Mutating a nanobody against a head decoration protein

A lone arginine was the only positively charged residue at this site on a head decoration protein from Rhodospirillales. The rest of the surface consisted mostly of loops, rich in alanine, leucine, threonine and acidic residues. All structures and binding effects described here were computed, and only experiments could confirm them.

Target sequence: MLDVQTYDPNELFTGSFPRHTQPMTIAAGQTLAALSVLGRETDTGALKLSDAGAADGSETPVAILLAATDTTGGAAQAPVYLAGCFNPELLVFGPGHDAATVKAAFLGTPMFLRAPL

Starting nanobody: QVQLQESGGGLVQAGGSLRLSCAASGSIFSRLEMGWYRQAPGKQRELVAHSTGDKNPGYADSVKGRFTISRDNAKNTVYLQMNSLKPEDTAVYYCNAIDFRDPDHIMLYWGQGTQVTVSS

Computed backbone of the complex, before any changes:
């Protein structure tokens, strides 16, 4: 089966599940590090760092940012992962989130968190 | 392979300053996404600051206004200037680099860490 291989603990991908990347709108006013875990504002569809205490829909993690993204000059498109198997130790979590809460939020989606073997 | 070497940690009294340095080798420095993380005993490692090429840096809320990340591309070095230090800033500080050259093998590289201890 696809996941019998040992993965480098410093490599982002910890499984063979295909990655899917897609440009999506990042909300204005963000200075996001690479691999930030993002939630989606229900009203606008824009992504921001997922804060578990938010009430605008972005409290629920839905994506992982590829590269660092600066939207202090206004909302912008940036590539995000919408599918794949990721090392949770390498992700950047927003307030109130950790590997366990994000793994729970990804249940039933094509996003997986798995520590390296 | 990217190699990272941190320096500049030490013991400092509350209110003091330290400057951490991280020299990088083994890749094109201007393309690396660089950051500083810290880990206090019994806590998870947390992002403190990050810097990428021509983009504005980002900071954790707990350090905004006190810490400044900067880059010197000629020296392949990223710095963390830490002012107004508090005992809660006590941690091992790690330099981090992300290399996006191979989209099928995104690698994160870590330095060995440098201890910062802030006494009250």
């Amino acid at each position: 089966m696809l996941d019998v291989q040992t993965y480098d603990p410093n490599e982002l991908f910890t499984g063979s599940f295909p990655r899917h990347t897609q440009p999506m709108t990042i909300a204005a006013g963000q200075t996001l590090a690479a691999l930030s875990v993002l939630g989606r504002e229900t009203d606008t569809g824009a992504l921001k760092l997922s804060d578990a205490g938010a009430a605008d829909g972005s409290e629920t993690p839905v994506a992982i940012l590829l590269a660092a993204t600066d939207t202090t000059g206004g909302a912008a498109q940036a590539p995000v992962y919408l599918a794949g198997c990721f090392n949770p130790e390498l992700l950047v979590f927003g307030p109130g989130h950790d590997a366990a809460t994000v793994k729970a939020a990804f249940l039933g989606t094509p996003m997986f968190l798995r520590a390296p073997l | 392979q990217v190699q990272l070497q941190e320096s500049g940690g030490g013991l400092v009294q509350a209110g003091g300053s330290l400057r951490l340095s991280c020299a990088a080798s083994g890749s094109i420095f201007s393309r690396l996404e660089m950051g500083w993380y810290r880990q206090a005993p019994g806590k998870q490692r947390e992002l403190v600051a990050h810097s990428t090429g021509d983009k504005n840096p980002g900071y954790a809320d707990s350090v905004k206004g006190r810490f400044t990340i900067s880059r010197d591309n000629a020296k392949n070095t990223v710095y963390l200037q830490m002012n107004s230090l508090k005992p809660e800033d006590t941690a091992v500080y790690y330099c981090n680099a992300i290399d996006f050259r191979d989209p099928d093998h995104i690698m994160l590289y870590w330095g060995q860490g440098t201890q910062v201890t802030v006494s009250s």

Residues are numbered sequentially along each chain, not by an antibody scheme. In the starting model, the binder's CDR1 and CDR2 loops met the target around Thr31 to Ala33 and Ala67 to Thr72. Its CDR3 loop paired backbone to backbone with target Asn10 and Leu12, and binder Asp104 formed a salt bridge with the target's arginine, Arg19. This design was the first running best.

1. I106V was predicted to be tolerated, ranking about level with the start, and was not kept. In CDR3, the shorter valine preserved the backbone hydrogen bond to target Leu12 and the packing against target Leu12 and Phe13. Binder Pro103 gained a backbone hydrogen bond to target Tyr81, while binder His105 lost its bond to target Glu11.

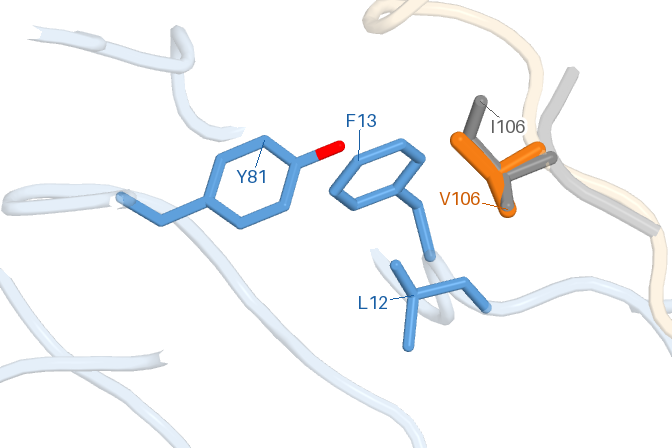
I106V beside target Leu12, Phe13 and Tyr81, with the old side chain gray, the new one orange and target residues blue. Dashes in these pictures mark polar contacts in a single prediction; the text counts only contacts that most of the models share.

2. E33P, K55R, G58N and L108W together came out far behind in the prediction, with no reliable binding pose. Binder Glu33 had hydrogen-bonded to the backbone of target Ala68, and binder Leu108 had rested against target Leu35 and Leu90. Proline cannot replace that bond and tryptophan may have been too bulky, but neither effect was isolated.

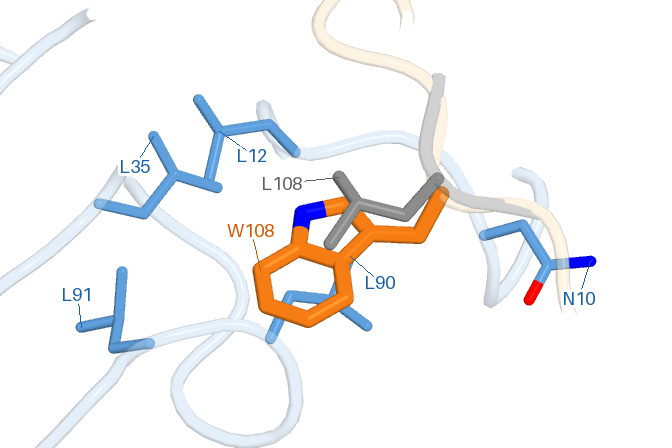
L108W laid onto the earlier pose, with target Asn10, Leu12, Leu35 and Leu90.

3. N56R was predicted to bind worse. This CDR2 asparagine had hydrogen-bonded to target Asp70 and Thr72, whereas arginine made no lasting contact with the target. A positive charge near an aspartate can look attractive, but the short amide probably suited the local geometry better.

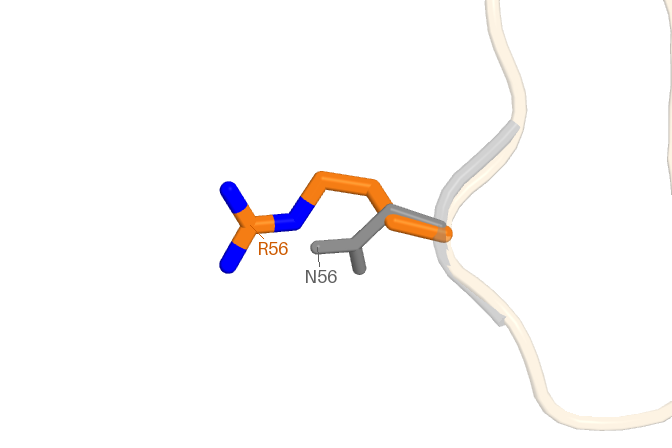
N56R, with the old binder laid onto the new pose and no target residue near enough to draw.

4. K55L was predicted to be severely damaging. The CDR2 lysine had lain against target Asp70, and the leucine mutant could not be placed with confidence. Losing a charge beside that acid may have mattered in this background, although there were no dependable new contacts to support the idea.

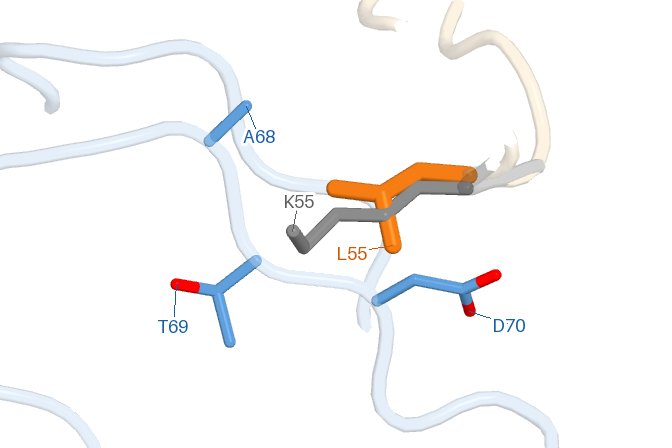
K55L with target Ala68, Thr69 and Asp70.

5. K55P also fell far behind in the prediction and left the binding pose uncertain. Proline removed the lysine that had met target Asp70, and because it restricts the backbone, it may have distorted CDR2 as well.

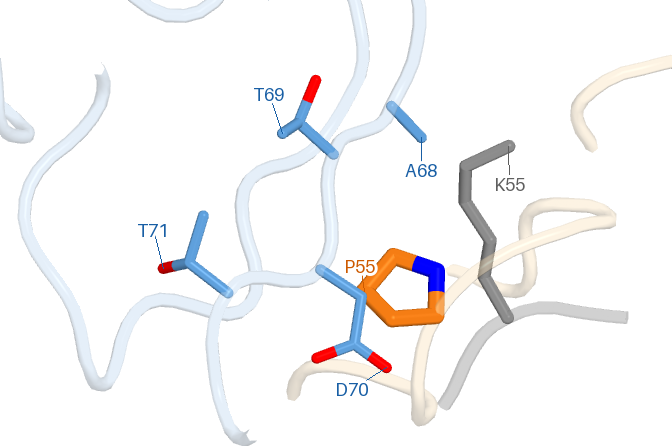
K55P laid onto the earlier pose, with target Ala68 through Thr71.

6. F100I came out ahead in the prediction and became the running best. In CDR3, phenylalanine had touched target Ala34, Leu66 and Ala67, and isoleucine retained Leu66 and Ala67. Binder Pro103 now reached target Thr21, Leu66 and Tyr81, although binder Ile106 lost its backbone bond to target Leu12. The smaller side chain may have let the loop settle more comfortably on this surface.

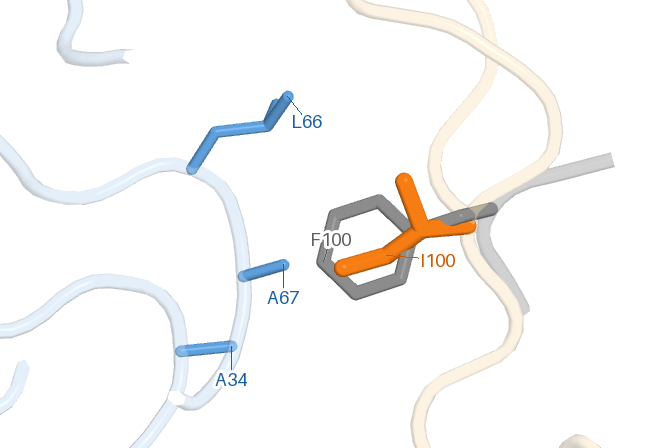
F100I with target Ala34, Leu66 and Ala67.

7. T52R, K55V, N56K and L108V were jointly predicted to be advantageous, and all were carried forward. In the binder's CDR2, Arg52 stayed against target Ala68, Val55 added target Thr69 to that position's contacts, and Lys56 still touched target Asp70 but gave up the asparagine's hydrogen bonds. In CDR3, binder Val108 and Ile106 regained backbone pairing with target Asn10 and Leu12. That pairing may have outweighed the lost bonds, though no single mutation could be credited.

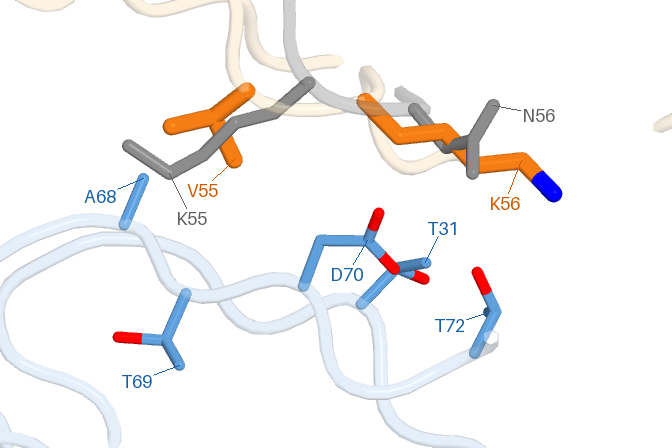
N56K and K55V with target Thr31, Ala68, Thr69, Asp70 and Thr72.

8. The mutant combining K56R, P57T, I98T and M107F was predicted to bind worse than the running best. Binder Arg56 added a hydrogen bond to the backbone of target Asp70, and binder Phe107 kept methionine's contacts with target Asn10 and Glu11. However, binder Thr98 touched target Ala34 instead of Leu35, and binder Glu33 and His50 lost bonds to the target backbone at Ala34 and Leu32. These losses plausibly exceeded the gains.

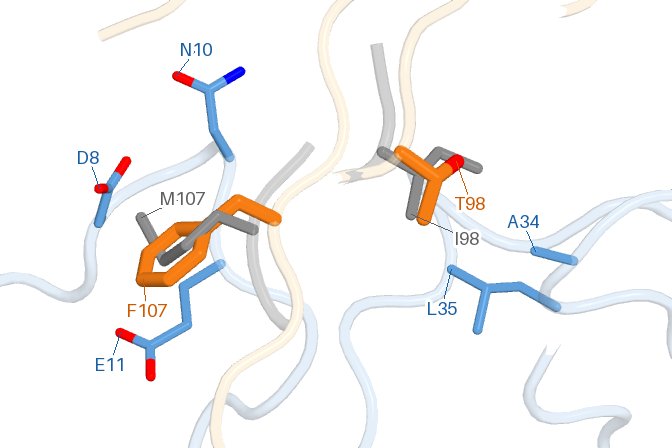
M107F and I98T with target Asp8, Asn10, Glu11, Ala34 and Leu35.

9. H50I, R52M, P103W and Y109T were predicted to be highly damaging as a set, and no trustworthy pose emerged. Binder His50 had bonded to the backbone of target Leu32, which an isoleucine side chain cannot do. Binder Pro103 had sat against target Leu66, where tryptophan might not fit. Any of the mutations could have contributed.

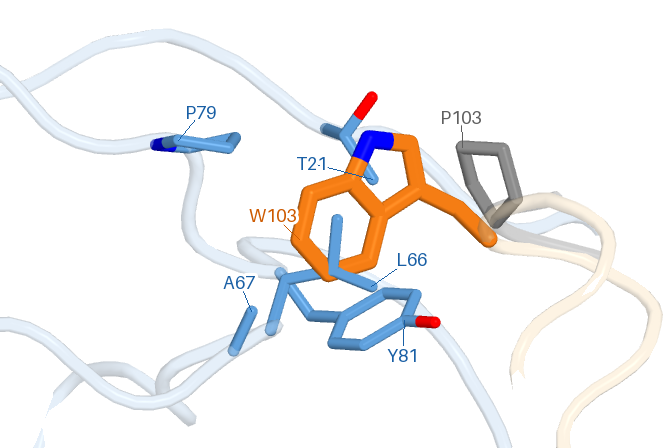
P103W laid onto the earlier pose, with target Thr21, Leu66 and Tyr81.

10. I98Y was predicted to bind far worse. The CDR3 tyrosine kept isoleucine's contact with target Leu35 and added target Ala34. Elsewhere, binder His50 lost its bond to target Leu32, and binder Val55 came away from target Ala68 and Thr69. The larger ring may have gained its local contact by prying CDR2 out of position.

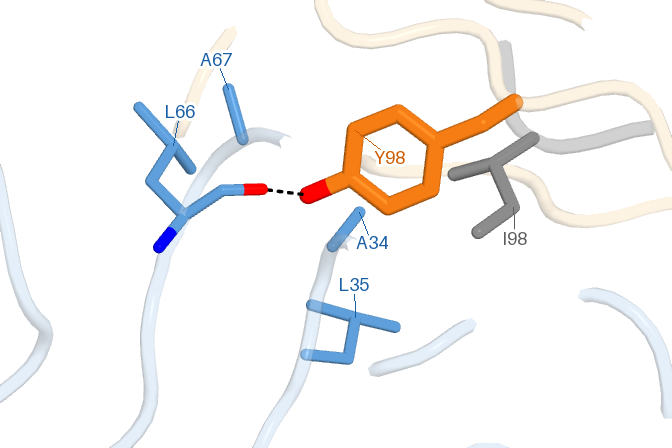
I98Y with target Ala34, Leu35, Leu66 and Ala67.

11. With R52A, D102S, M107R and V108P, the mutant came out far behind in the prediction and had no credible pose. Binder Val108 had paired its backbone with target Asn10. Proline lacks the amide hydrogen often needed for such pairing, making it a reasonable suspect, although the accompanying mutations could not be excluded.

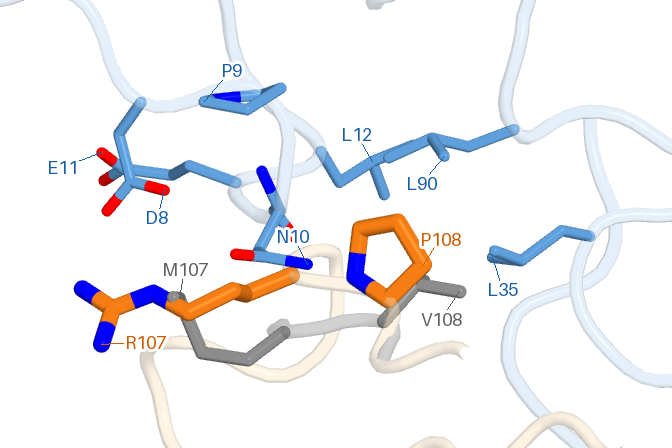
V108P and M107R laid onto the earlier pose, with target Asp8 through Leu12, Leu35 and Leu90.

12. V55I, I100Y, V108L and Y109S together were predicted to bind much worse. Binder Ile55 kept valine's contacts and binder Tyr100 spread onto target Ala34 and Leu66, but binder Leu108 lost the backbone pairing with target Asn10, which binder Ser109 only grazed. Binder His50 also left target Leu32. Extra aromatic packing apparently did not make up for these losses.

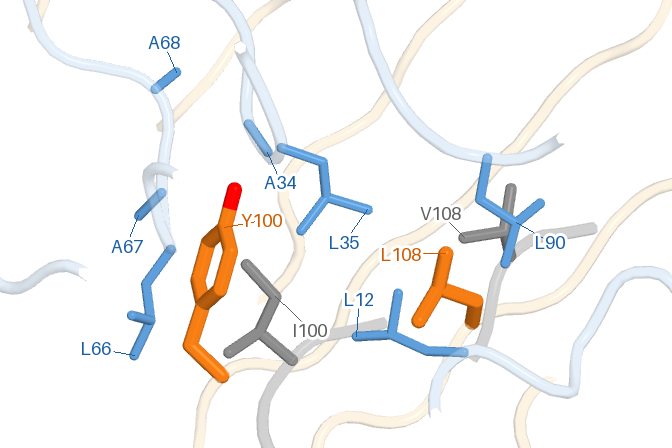
V108L and I100Y with target Leu12, Ala34, Leu35, Leu66, Ala67 and Leu90.

13. D104I came out behind in the prediction. The CDR3 aspartate's salt bridge with target Arg19 disappeared, and isoleucine merely brushed target Glu11, Phe13 and Arg19. The likely cost was trading a charge pair for very little hydrophobic contact.

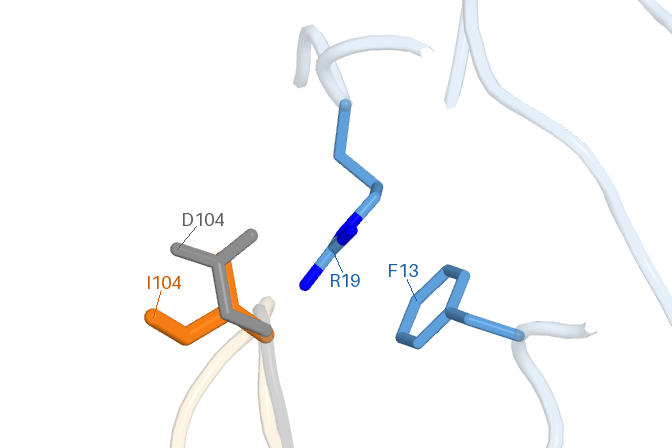
D104I with target Phe13 and Arg19.

14. Y109R was predicted to be damaging. Arginine at this CDR3 position lay against target Asn10 just as tyrosine had, so the local contacts did not explain the result. Farther away, binder Glu33 and His50 lost their bonds to the backbone of target Ala34 and Leu32, suggesting a shift in how the binder sat.

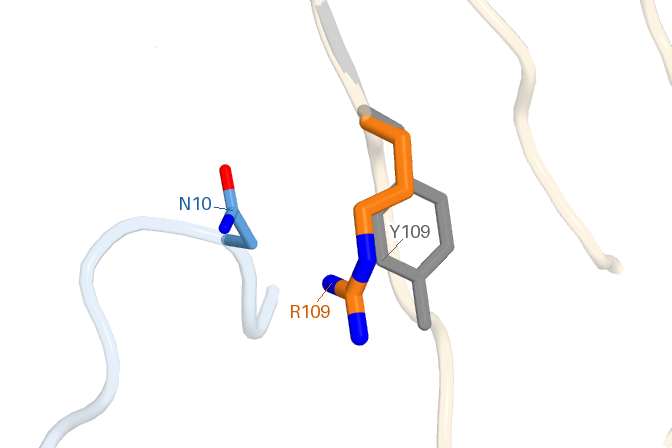
Y109R with target Asn10.

15. I106V, tried again on the current running best, was predicted to bind better and was kept. Valine held the backbone bond and packing with target Leu12 but gave up target Phe13 and Leu35. Meanwhile, binder Ile98 gained target Ala34 and binder Ile100 gained target Leu66, so trimming this side chain may have let its neighbors approach. The same mutation had been neutral in the starting design, showing how a predicted effect can depend on the surrounding sequence.

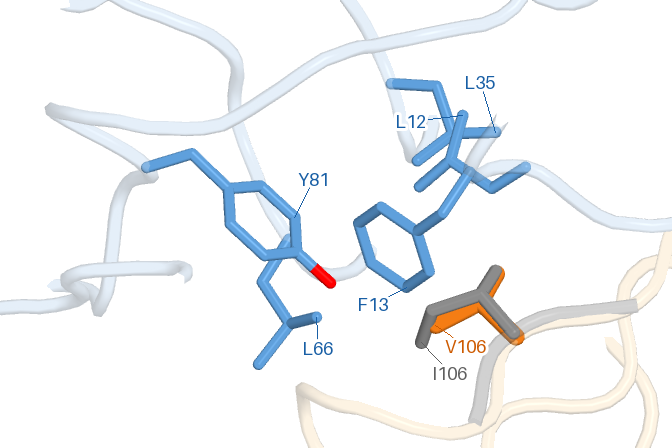
I106V with target Leu12, Phe13, Leu35, Leu66 and Tyr81.

16. D104E was predicted to be tolerated, with no clear change, so the running best retained aspartate. Glutamate preserved the salt bridge with target Arg19 and added packing against it. Together with the isoleucine mutant, this suggested that negative charge mattered more here than side-chain length.

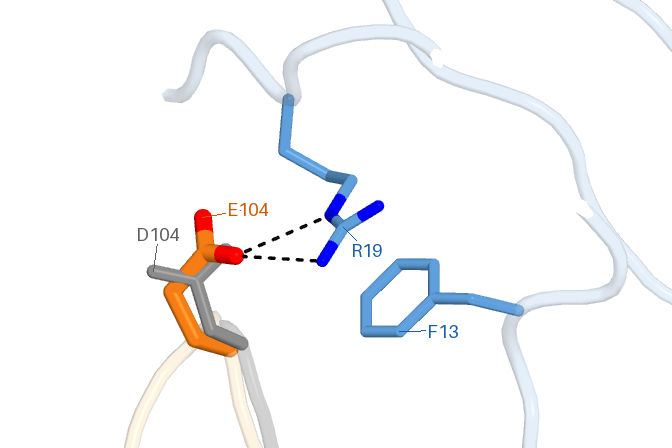
D104E with target Phe13 and Arg19.

17. V108Y finished behind the running best in the prediction. Tyrosine kept valine's backbone pairing with target Asn10 and its contact with target Leu90, while adding hydrogen bonds to target Pro9 and Asn87 and further packing. Binder Ile98 lost target Ala34, but the contacts offered no clear explanation. A more extensive set of contacts did not guarantee better predicted binding.

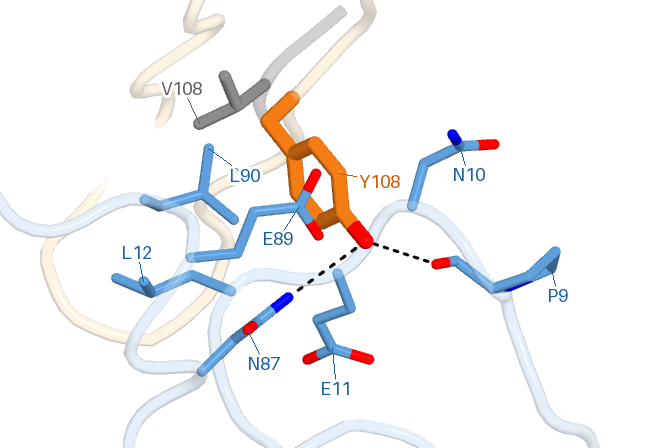
V108Y with target Pro9, Asn10, Glu11, Asn87 and Leu90.

18. E33W was predicted to be very damaging, leaving no well-defined complex. The CDR1 glutamate had nestled against target Ala34 and Ala68 and hydrogen-bonded to their backbones. A bulky indole probably could neither fit between those loops nor reproduce the bonds.

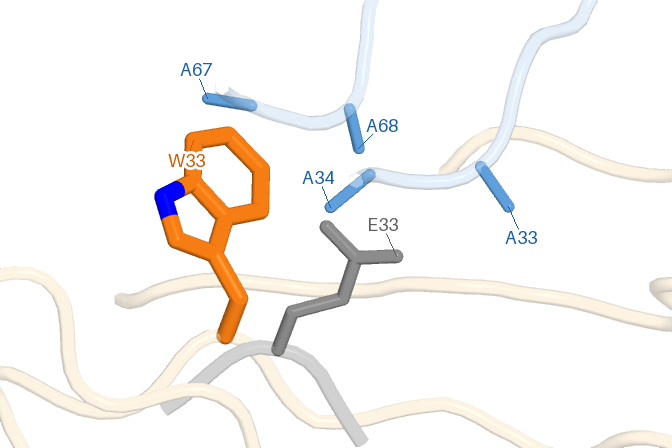
E33W with target Ala33, Ala34, Ala67 and Ala68.

19. G58S was predicted to bind far worse. The CDR2 glycine had scarcely reached target Thr31, whereas serine pressed against it, and binder His50 lost its bond to target Leu32. Even a small side chain may have crowded this spot, or the loop may have needed glycine's backbone freedom.

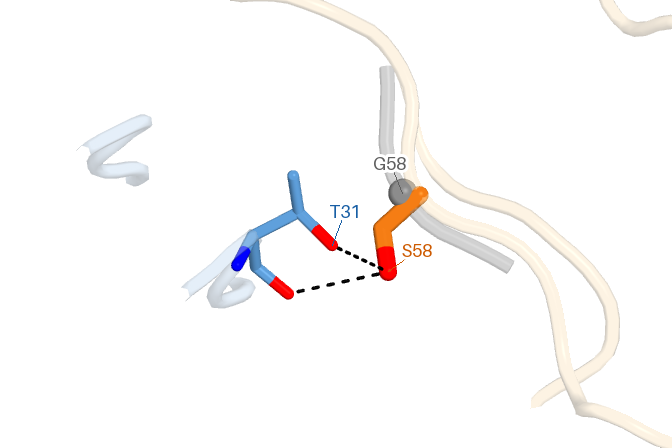
G58S with target Thr31.

The best design overall was mutant 15, which carried T52R, K55V, N56K, F100I, I106V and L108V. It was predicted to bind far better than the start, and its interface was modelled with confidence.

Final nanobody: QVQLQESGGGLVQAGGSLRLSCAASGSIFSRLEMGWYRQAPGKQRELVAHSRGDVKPGYADSVKGRFTISRDNAKNTVYLQMNSLKPEDTAVYYCNAIDIRDPDHVMVYWGQGTQVTVSS

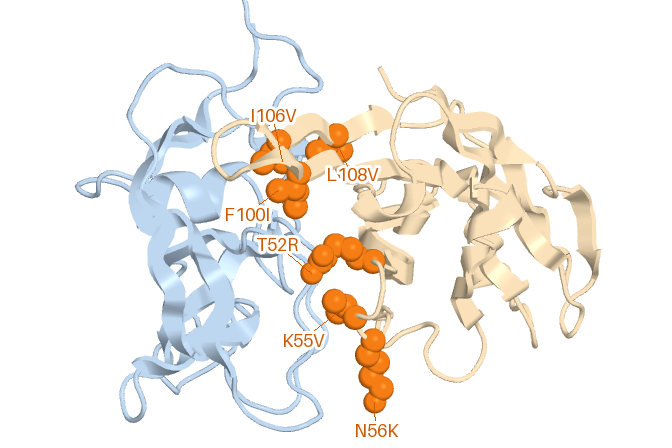
The final complex, with the target pale blue, the binder pale orange and side chains that differ from the start as orange spheres.

Against this target, the predictions favored a binder that engaged exposed loop backbone. In CDR3, binder positions 106 and 108 paired with target Leu12 and Asn10, and the best design had valine at both. Isoleucines at binder positions 98 and 100 covered target Ala34, Leu35, Leu66 and Ala67, and each fared better than the aromatic residue compared with it. Binder position 104 called for an acid, either aspartate or glutamate, opposite target Arg19. Binder Pro103, Met107 and Tyr109 completed this face, with tyrosine favored over arginine at 109.

In the other loops, the predictions favored keeping the binder's polar Glu33 and His50 against the target backbone, and glycine at binder position 58. Loss of the bond from His50 to target Leu32 recurred in mutants that fell behind, making it a useful warning sign. Binder Arg52, Val55 and Lys56 suited target Ala68 to Asp70, but were supported only as part of a combination. The predictions argued against large aromatic rings at binder positions 33, 98, 100 and 108, against leucine or proline at 55, and against removing the charge at 104. Overall, they preferred compact side chains that left the hydrogen bonds to the target backbone in place.